Nanobody variants against a Chloroflexota antibiotic biosynthesis monooxygenase

The nanobody covered a mostly helical surface of an antibiotic biosynthesis monooxygenase from Chloroflexota, together with an adjoining loop and a few strand residues. All structures and effects on binding described here came from computational prediction, and none was measured in an experiment.

Target sequence: MILEHIILDVVPEQAEAFVEAFRQASPIIAATDGYIRHELNCCLETPGRFVLLVQWDTLEAHMVNFRQSPAYEQWRAALHHFYVNKPLVEHFELAYAHAAPVK

Starting nanobody (VHH) sequence: QVQLVESGGGLVQSGDSLRLSCTASGRSISDLELGWYRQAPGKRRELVADISAYGSTIYADSVKGRFTISRDNTKDTVYLQMNSLKPEDTAVYYCNALDLRKDNDYWGKGTQVTVSS

Backbone model:
């Protein structure tokens, strides 16, 4: 299981429009073979900054099944024009996890 | 390895046109996503325009309708046609190439565009 991590910077005045466009585009990435889940989180300190977190079965699910598909073209057409700068895309494997006990 | 060399920058007056070129060496650009970014002094590098390997284009709102990105795969070159230039377009313009299979991108050294009033 692989975590894709991206910091996205959007013009703050466009942040609300970006989240709506992101919501509508989410089925595009979600249809990819090897996709598990994703979430978009607003940065509390920096207006217009988000973190996108996507979980994949494998690195190849992102880099091949999504990035080399017609779905990727649809995804970038819907969302990439919002980005102020070029995001750094990084991938992580789980090293450790801990959770609070369920009450 | 991909080497990117920009050309076509210069000093022009408001309302003028310029065409930037970026020529790649080391491999074919045919399967690369290509783009132009710019950075004004004291500002972040920002997207100007981007073109997919399939020819699909994306423009920043500030340049839409004035700038046109295009690619010529036979010459391994990406172009930026900049019409109706404004002082706000003054920046160093950088060429970018991305290989989607490797999530690895390449940057040119940039070319200066200065638009005087």
């Amino acid at each position: 299981m692989i975590l894709e991590h991206i910091i996205l910077d959007v013009v703050p005045e466009q942040a609300e429009a970006f989240v709506e466009a992101f919501r509508q585009a989410s089925p595009i990435i979600a249809a990819t073979d090897g996709y598990i889940r994703h979430e978009l989180n607003c940065c509390l300190e920096t207006p217009g900054r988000f973190v996108l977190l996507v979980q994949w079965d494998t690195l190849e699910a992102h880099m091949v099944n999504f990035r080399q598909s017609p779905a990727y073209e649809q995804w970038r057409a819907a969302l990439h024009h919002f980005y102020v700068n070029k995001p750094l895309v990084e991938h992580f494997e789980l090293a450790y996890a801990h959770a609070a006990p369920v009450k | 390895q991909v080497q990117l060399v920009e050309s076509g920058g210069g000093l022009v007056q408001s309302g003028d046109s310029l065409r930037l070129s970026c020529t790649a060496s080391g491999r074919s650009i045919s399967d690369l996503e290509l783009g132009w970014y710019r950075q004004a002094p004291g500002k972040r590098r920002e997207l100007v325009a981007d073109i997919s390997a399939y020819g699909s284009t994306i423009y920043a709102d500030s340049v839409k309708g004035r700038f046109t990105i295009s690619r010529d795969n036979t010459k391994d070159t990406v172009y930026l046609q900049m019409n109706s230039l404004k002082p706000e377009d003054t920046a160093v313009y950088y060429c970018n190439a991305l290989d989607l299979r490797k999530d690895n991108d390449y940057w040119g050294k940039g070319t200066q565009v200065t638009v005087s009033s």

Residues are numbered sequentially along each chain, without an antibody numbering scheme. The target's helices presented Arg67, Gln68, Tyr72, Glu73, Arg76, His80 and His81, and the loop presented Val84, Lys86 and Val89. Each variant was compared with the parent sequence, meaning the best design up to that point.

1. Leu98Tyr, in CDR3, was predicted to be strongly deleterious. The leucine had only grazed the target's Arg67 and Lys86, and with tyrosine the nanobody could not be placed reliably. The larger ring may not have suited its surroundings in this parent.

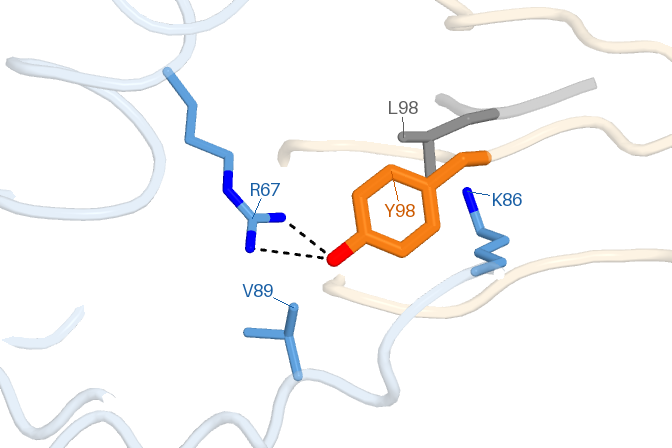
Leu98Tyr beside target Arg67, Lys86 and Val89, with the old side chain gray, the new one orange and target residues blue. Each close-up shows one of several predicted models, with close polar atoms joined by dashes; a bond that most other predictions lack is treated as absent in the text.

2. Ile51Leu in CDR2 together with Leu98Gly in CDR3 was predicted to be deleterious. Ile51 had been in marginal contact with the target's Arg76, as had Leu98 with Arg67 and Lys86. The variant gave no dependable binding geometry. Glycine might have loosened CDR3, but the two effects could not be separated.

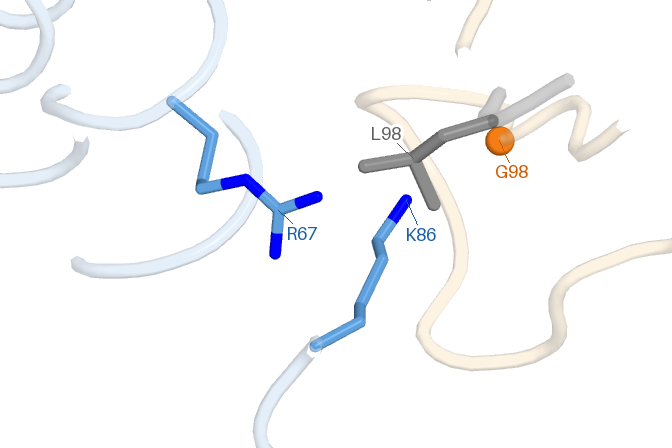
Leu98Gly near target Arg67 and Lys86.

3. For Asn96Trp, at the base of CDR3, the predicted effect was strongly deleterious. The asparagine had rested against the target's Lys86 and hydrogen-bonded to it. Tryptophan is much bulkier and has no side-chain oxygen to accept that bond, which may explain why the modelled complex became uncertain.

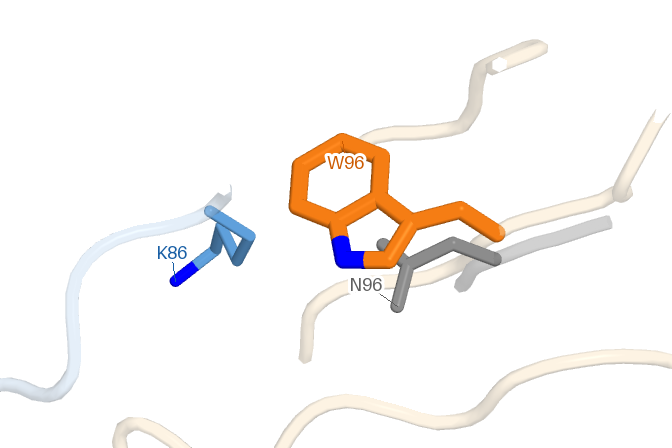
Asn96Trp beside target Lys86.

4. Leu98Tyr combined with Asp105Leu, both in CDR3, was predicted to be beneficial, and this variant became the parent sequence. Tyr98 hydrogen-bonded to the target's Arg67 and lay against Lys86. Leu105 also pressed against that lysine, which Asp105 had only brushed. The binder's Glu33 gained a salt bridge to Lys86, while Asn96 lost its hydrogen bond there. Since Leu98Tyr alone had been deleterious, the tyrosine apparently needed Leu105, perhaps because together they cradled the lysine's hydrocarbon stem. Asp105Leu was not tried alone.

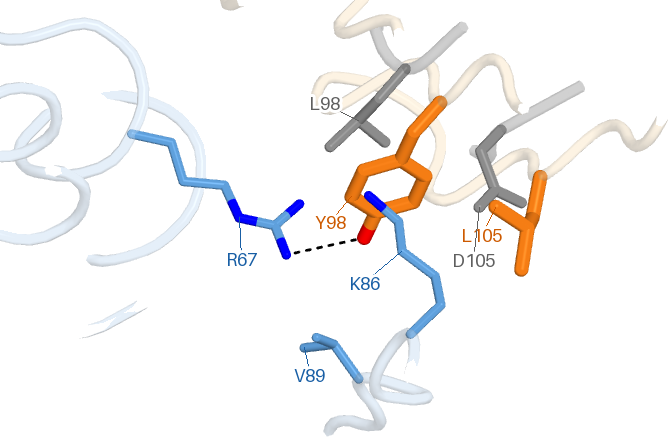
Leu98Tyr and Asp105Leu with target Arg67, Lys86 and Val89.

5. The CDR2 pair Asp50Glu and Ile51Leu was predicted to be strongly deleterious. Glu50 kept the salt bridge to the target's Arg76 and added a hydrogen bond to His80, while position 51 stayed peripheral. However, the binder lost hydrogen bonds from Glu33 to target Tyr72 and from the Ser56 backbone to Arg76. The longer acid may have displaced its neighbors, though Leu51 could also have contributed.

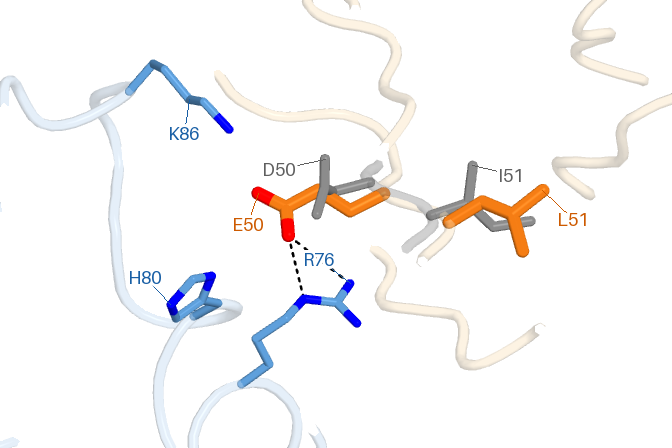
Asp50Glu and Ile51Leu with target Arg76, His80 and Lys86.

6. Ile58Asp, in CDR2, had a strongly deleterious predicted effect and left the binding mode unresolved. The isoleucine had been seated against the target's Arg76, Ala77, His80 and His81. Even with an arginine nearby, a small charged group was probably a poor substitute for that hydrophobic cover.

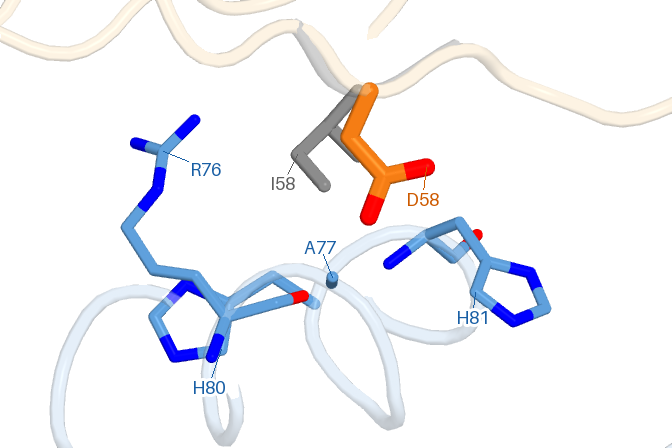
Ile58Asp, laid onto the parent's pose, with target Arg76, Ala77, His80 and His81.

7. Leu100Val, in CDR3, was predicted to be strongly deleterious. Leu100 had nestled against the target's Arg67 and Tyr72, with its backbone hydrogen-bonded to Arg67. No trustworthy arrangement emerged with valine, whose shorter side chain, branched close to the backbone, may have failed to reach this patch.

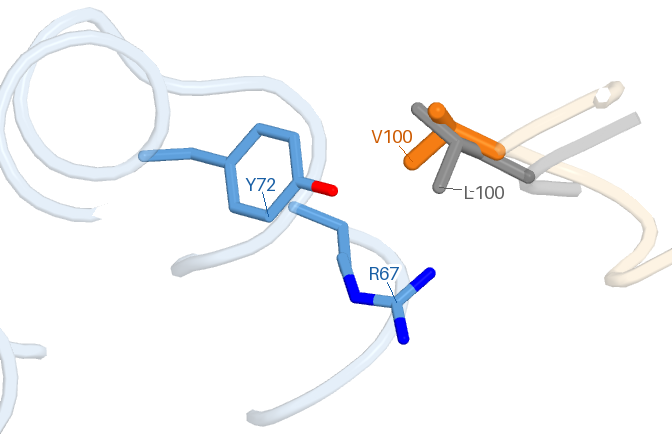
Leu100Val beside target Arg67 and Tyr72.

8. Glu33Arg in CDR1 and Ser56Thr in CDR2 were together predicted to be strongly deleterious. Glu33 had formed salt bridges with the target's Arg76 and Lys86 and a hydrogen bond with Tyr72, while the Ser56 backbone had bonded to Arg76. The variant's position on the target was uncertain. Putting a positive charge between two others was the likelier cause, although neither mutation was isolated.

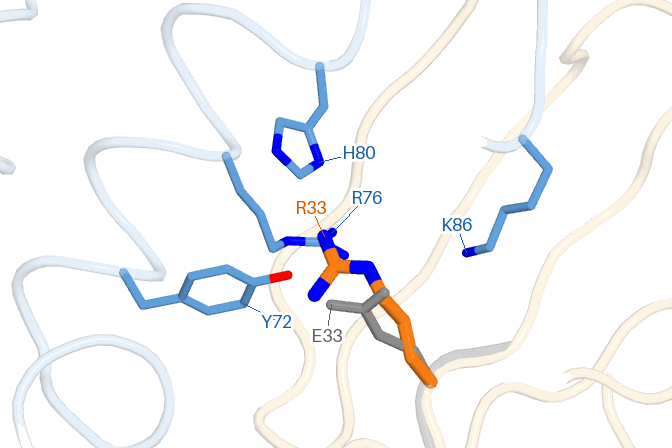
Glu33Arg, laid onto the parent's pose, with target Tyr72, Arg76, His80 and Lys86.

9. Tyr59Gln, in CDR2, was predicted to be neutral, and the parent sequence was retained. Both tyrosine and glutamine only skimmed the target's His81, so the aromatic ring seemed to contribute little to the interface.

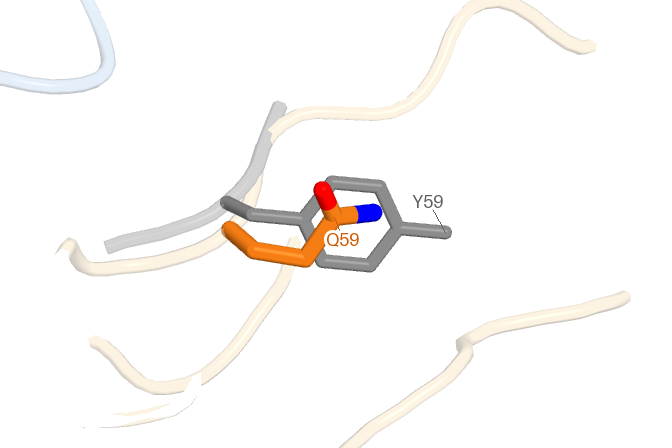
Tyr59Gln, with no target residue close enough to be drawn.

10. With Asn96Gly and Tyr98Trp in CDR3, the prediction was strongly deleterious, and no reliable complex was obtained. Asn96 had only lightly met the target's Lys86 in this parent, whereas Tyr98 had leaned on it and hydrogen-bonded to Arg67. Loss of the tyrosine hydroxyl, the wider ring or a more flexible loop base could each have been responsible.

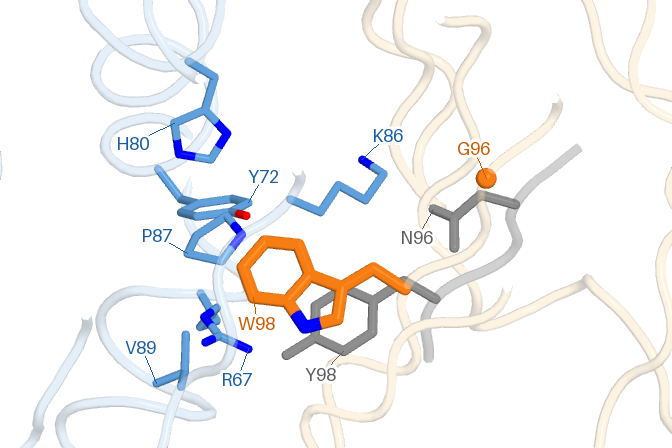
Asn96Gly and Tyr98Trp amid target residues including Arg67, Tyr72, Lys86 and Val89.

11. Tyr54Leu with Thr57Ala, both in CDR2, was predicted to be beneficial and was carried forward as the new parent sequence. Leu54 settled against the target's Glu73, which Tyr54 had only grazed in the parent. Ala57 made no steady contact, where threonine had brushed Arg76. The binder's Asp50 gained a backbone hydrogen bond with Arg76, and Ser52 took over from Ile58 in lying against that arginine. The smaller side chains may have let CDR2 reseat on the helix, but neither mutation could be credited alone.

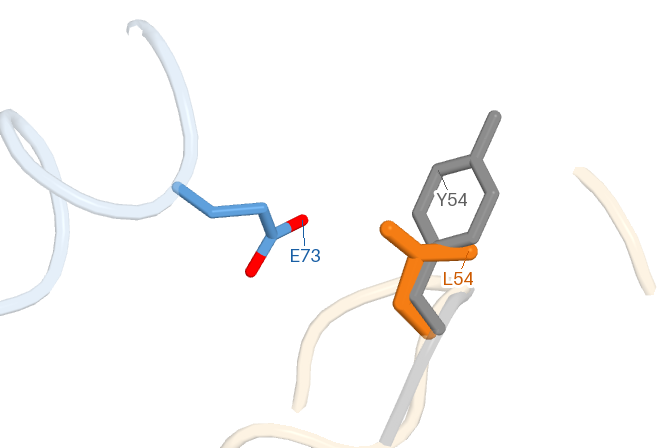
Tyr54Leu beside target Glu73.

12. Leu54Lys in CDR2 plus Arg101Asn in CDR3 was predicted to be deleterious. Lys54 lay against the target's Glu73 as leucine had, forming no salt bridge despite the opposite charges. Position 101 remained in slight contact with target Met63 and Gln68. These nearly unchanged contacts did not explain the decline.

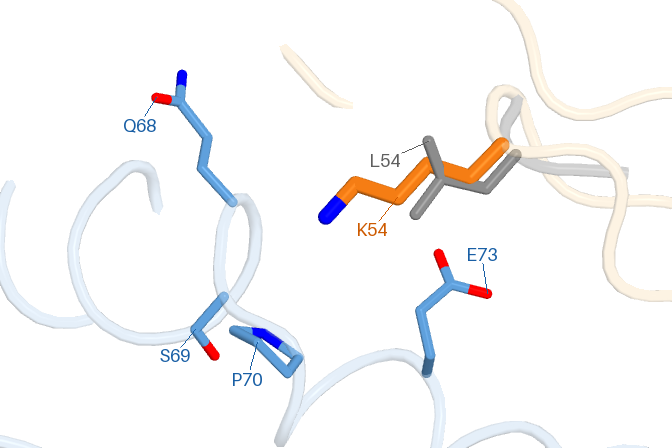
Leu54Lys near target Gln68, Ser69, Pro70 and Glu73.

13. Asp50Gly, in CDR2, was predicted to be strongly deleterious. The aspartate had held the target's Arg76 through a salt bridge and a backbone hydrogen bond. Without it the nanobody had no well-defined placement, suggesting that this acid anchored CDR2 to the basic surface.

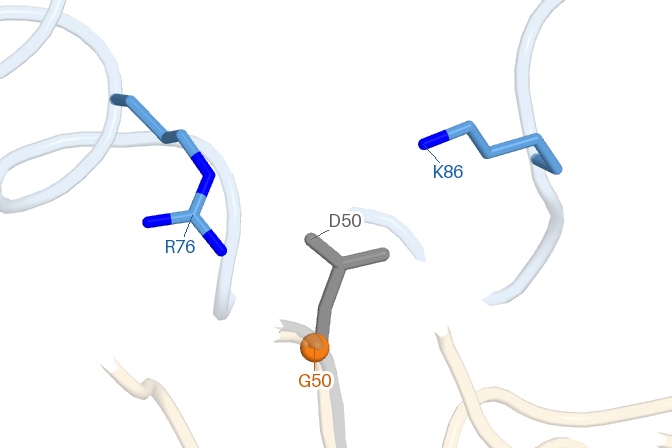
Asp50Gly, laid onto the parent's pose, with target Arg76 and Lys86.

14. For Ser56Tyr, in CDR2, the predicted outcome was strongly deleterious. Tyrosine kept the backbone hydrogen bond to the target's Arg76 and added contact with Glu73, while the binder's Glu33 moved against Arg76. Yet Asp50 lost its backbone bond with that arginine, Ser52 drew away from it, and Ile58 left target His81. The ring seemed to gain its own contact by disturbing the rest of the loop.

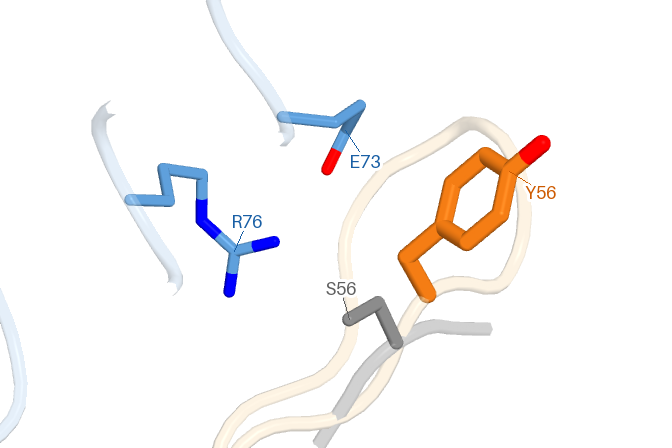
Ser56Tyr with target Glu73 and Arg76.

15. Tyr98Ser and Arg101Pro, both in CDR3, were jointly predicted to be strongly deleterious. Serine lost the hydrogen bond to the target's Arg67 and scarcely reached Lys86. Proline rested on target Met63, which arginine had only brushed, but neighboring Leu100 lost its backbone bond to Arg67 and its contact with Tyr72. In CDR2, Ser56 gained a hydrogen bond to target Glu73, and Ile58 shifted from His81 to Arg76. Either the missing ring or the rigid proline could have weakened the hold of CDR3.

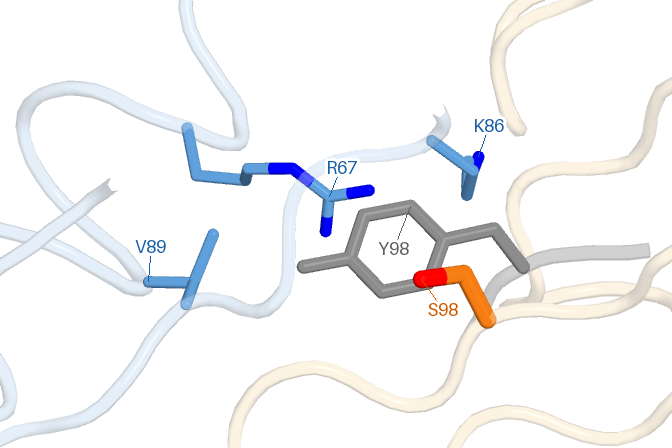
Tyr98Ser with target Arg67, Lys86 and Val89.

16. Asp103Asn, in CDR3, was predicted to be beneficial, and the variant became the parent sequence. The aspartate's salt bridge with the target's Arg67 gave way to a hydrogen bond with the backbone of Val89, and the binder's Asn96 closed in on Lys86. Unlike a carboxylate, an amide can donate a hydrogen bond, and the new backbone contact may have positioned the loop better than the charge pair had.

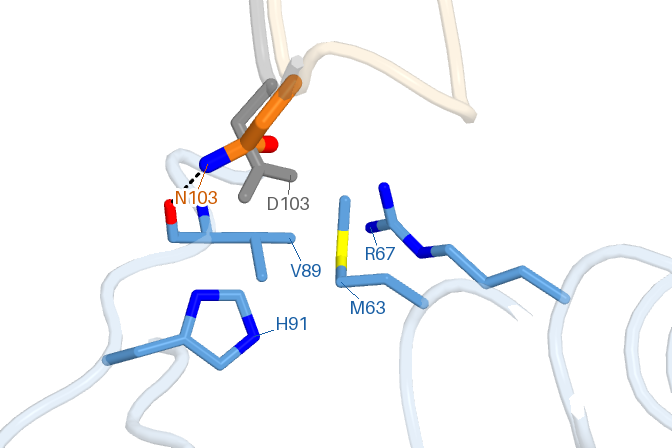
Asp103Asn with target Met63, Arg67, Val89 and His91.

17. Leu100Arg, in CDR3, was predicted to be deleterious. Arginine preserved the leucine's contacts with the target's Arg67 and Tyr72, adding a hydrogen bond to the Arg67 backbone and a salt bridge to Glu73. Elsewhere, the binder's Glu33 lost its salt bridges to Arg76 and Lys86, and Ser52 parted from Arg76. Those losses apparently outweighed the local gains.

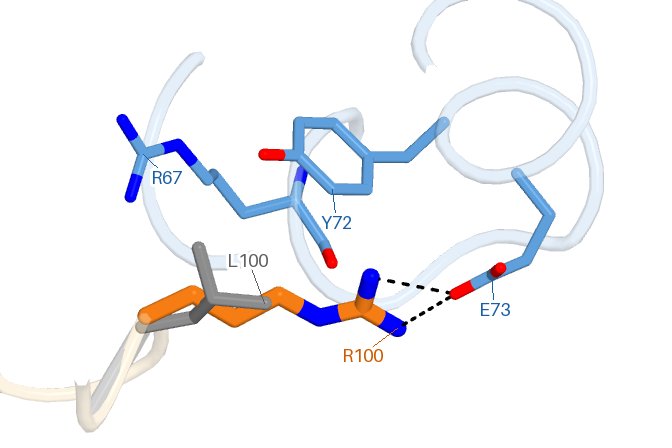
Leu100Arg with target Arg67, Tyr72 and Glu73.

18. Asp50Arg with Ile51Trp, in CDR2, gave a strongly deleterious prediction and no credible docking arrangement. In this parent Asp50 had formed salt bridges with both Arg76 and Lys86 of the target, whereas Ile51 had hardly met Arg76. Charge reversal plausibly turned attraction into repulsion, although the bulky tryptophan might also have distorted the fold.

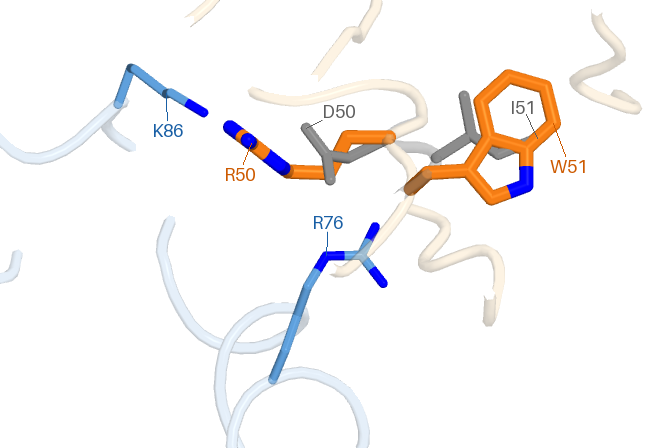
Asp50Arg and Ile51Trp, laid onto the parent's pose, with target Arg76 and Lys86.

19. Ile58Leu in CDR2 and Arg101Lys in CDR3 were together predicted to be neutral, so the parent sequence stood. Leu58 kept contact with the target's His80 and exchanged His81 for Arg76. Lys101 lay against target Gln68 as arginine had. Both mutations conserved side-chain character, which probably explained the tolerance.

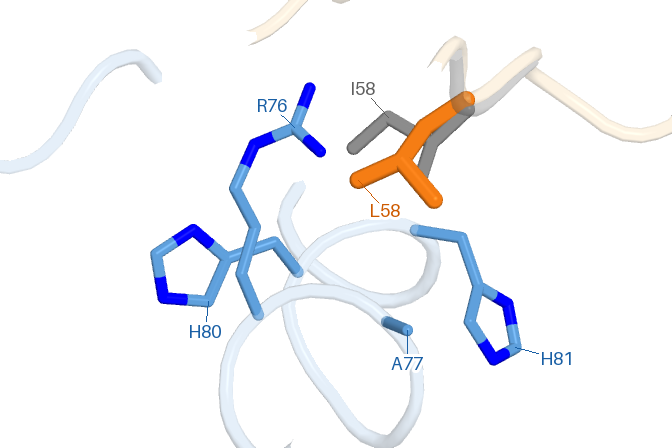
Ile58Leu with target Arg76, Ala77, His80 and His81.

The best design overall was variant 16, carrying Tyr54Leu, Thr57Ala, Leu98Tyr, Asp103Asn and Asp105Leu. Its predicted binding was far better than that of the starting nanobody, and its interface was modelled with confidence.

Final sequence: QVQLVESGGGLVQSGDSLRLSCTASGRSISDLELGWYRQAPGKRRELVADISALGSAIYADSVKGRFTISRDNTKDTVYLQMNSLKPEDTAVYYCNAYDLRKNNLYWGKGTQVTVSS

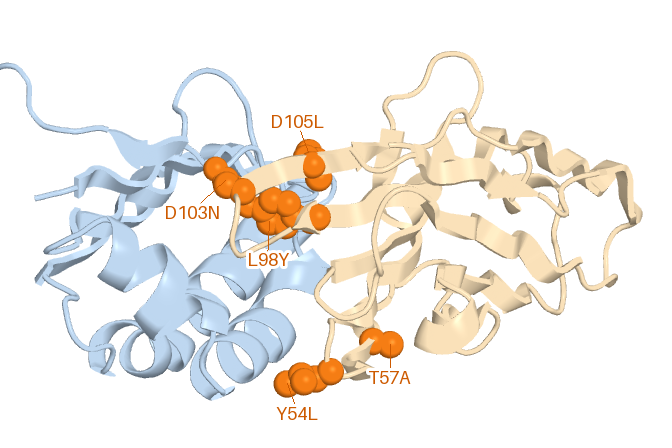
The final complex, with the target pale blue, the binder pale orange and side chains that differ from the start as orange spheres.

The predictions favored a binder that met the target's Arg76 and Lys86 with acids, Glu33 and a short Asp50, and surrounded the stem of Lys86 with Asn96, Tyr98 and Leu105 alongside framework Tyr37 and Trp107. Tyr98 was favored only in the company of Leu105. Near target Arg67, they favored leucine at binder position 100, reaching Tyr72, and a neutral amide at 103, bonding to the Val89 backbone. In CDR2 they favored a small serine at 56, an aliphatic side chain at 58 over the target's His80, and Leu54 against Glu73, introduced together with Ala57. Framework contacts from Arg44, Leu47 and Asp61 to target Asp9, Val84 and Gln14, respectively, persisted but were never varied.

The predictions disfavored variants that removed or reversed the central acids, put bulky rings at binder positions 56 or 96, shortened Leu100 or placed an acid at 58. Above all, they did not reward new contacts that came at the expense of the existing network around the target's Arg76 and Lys86.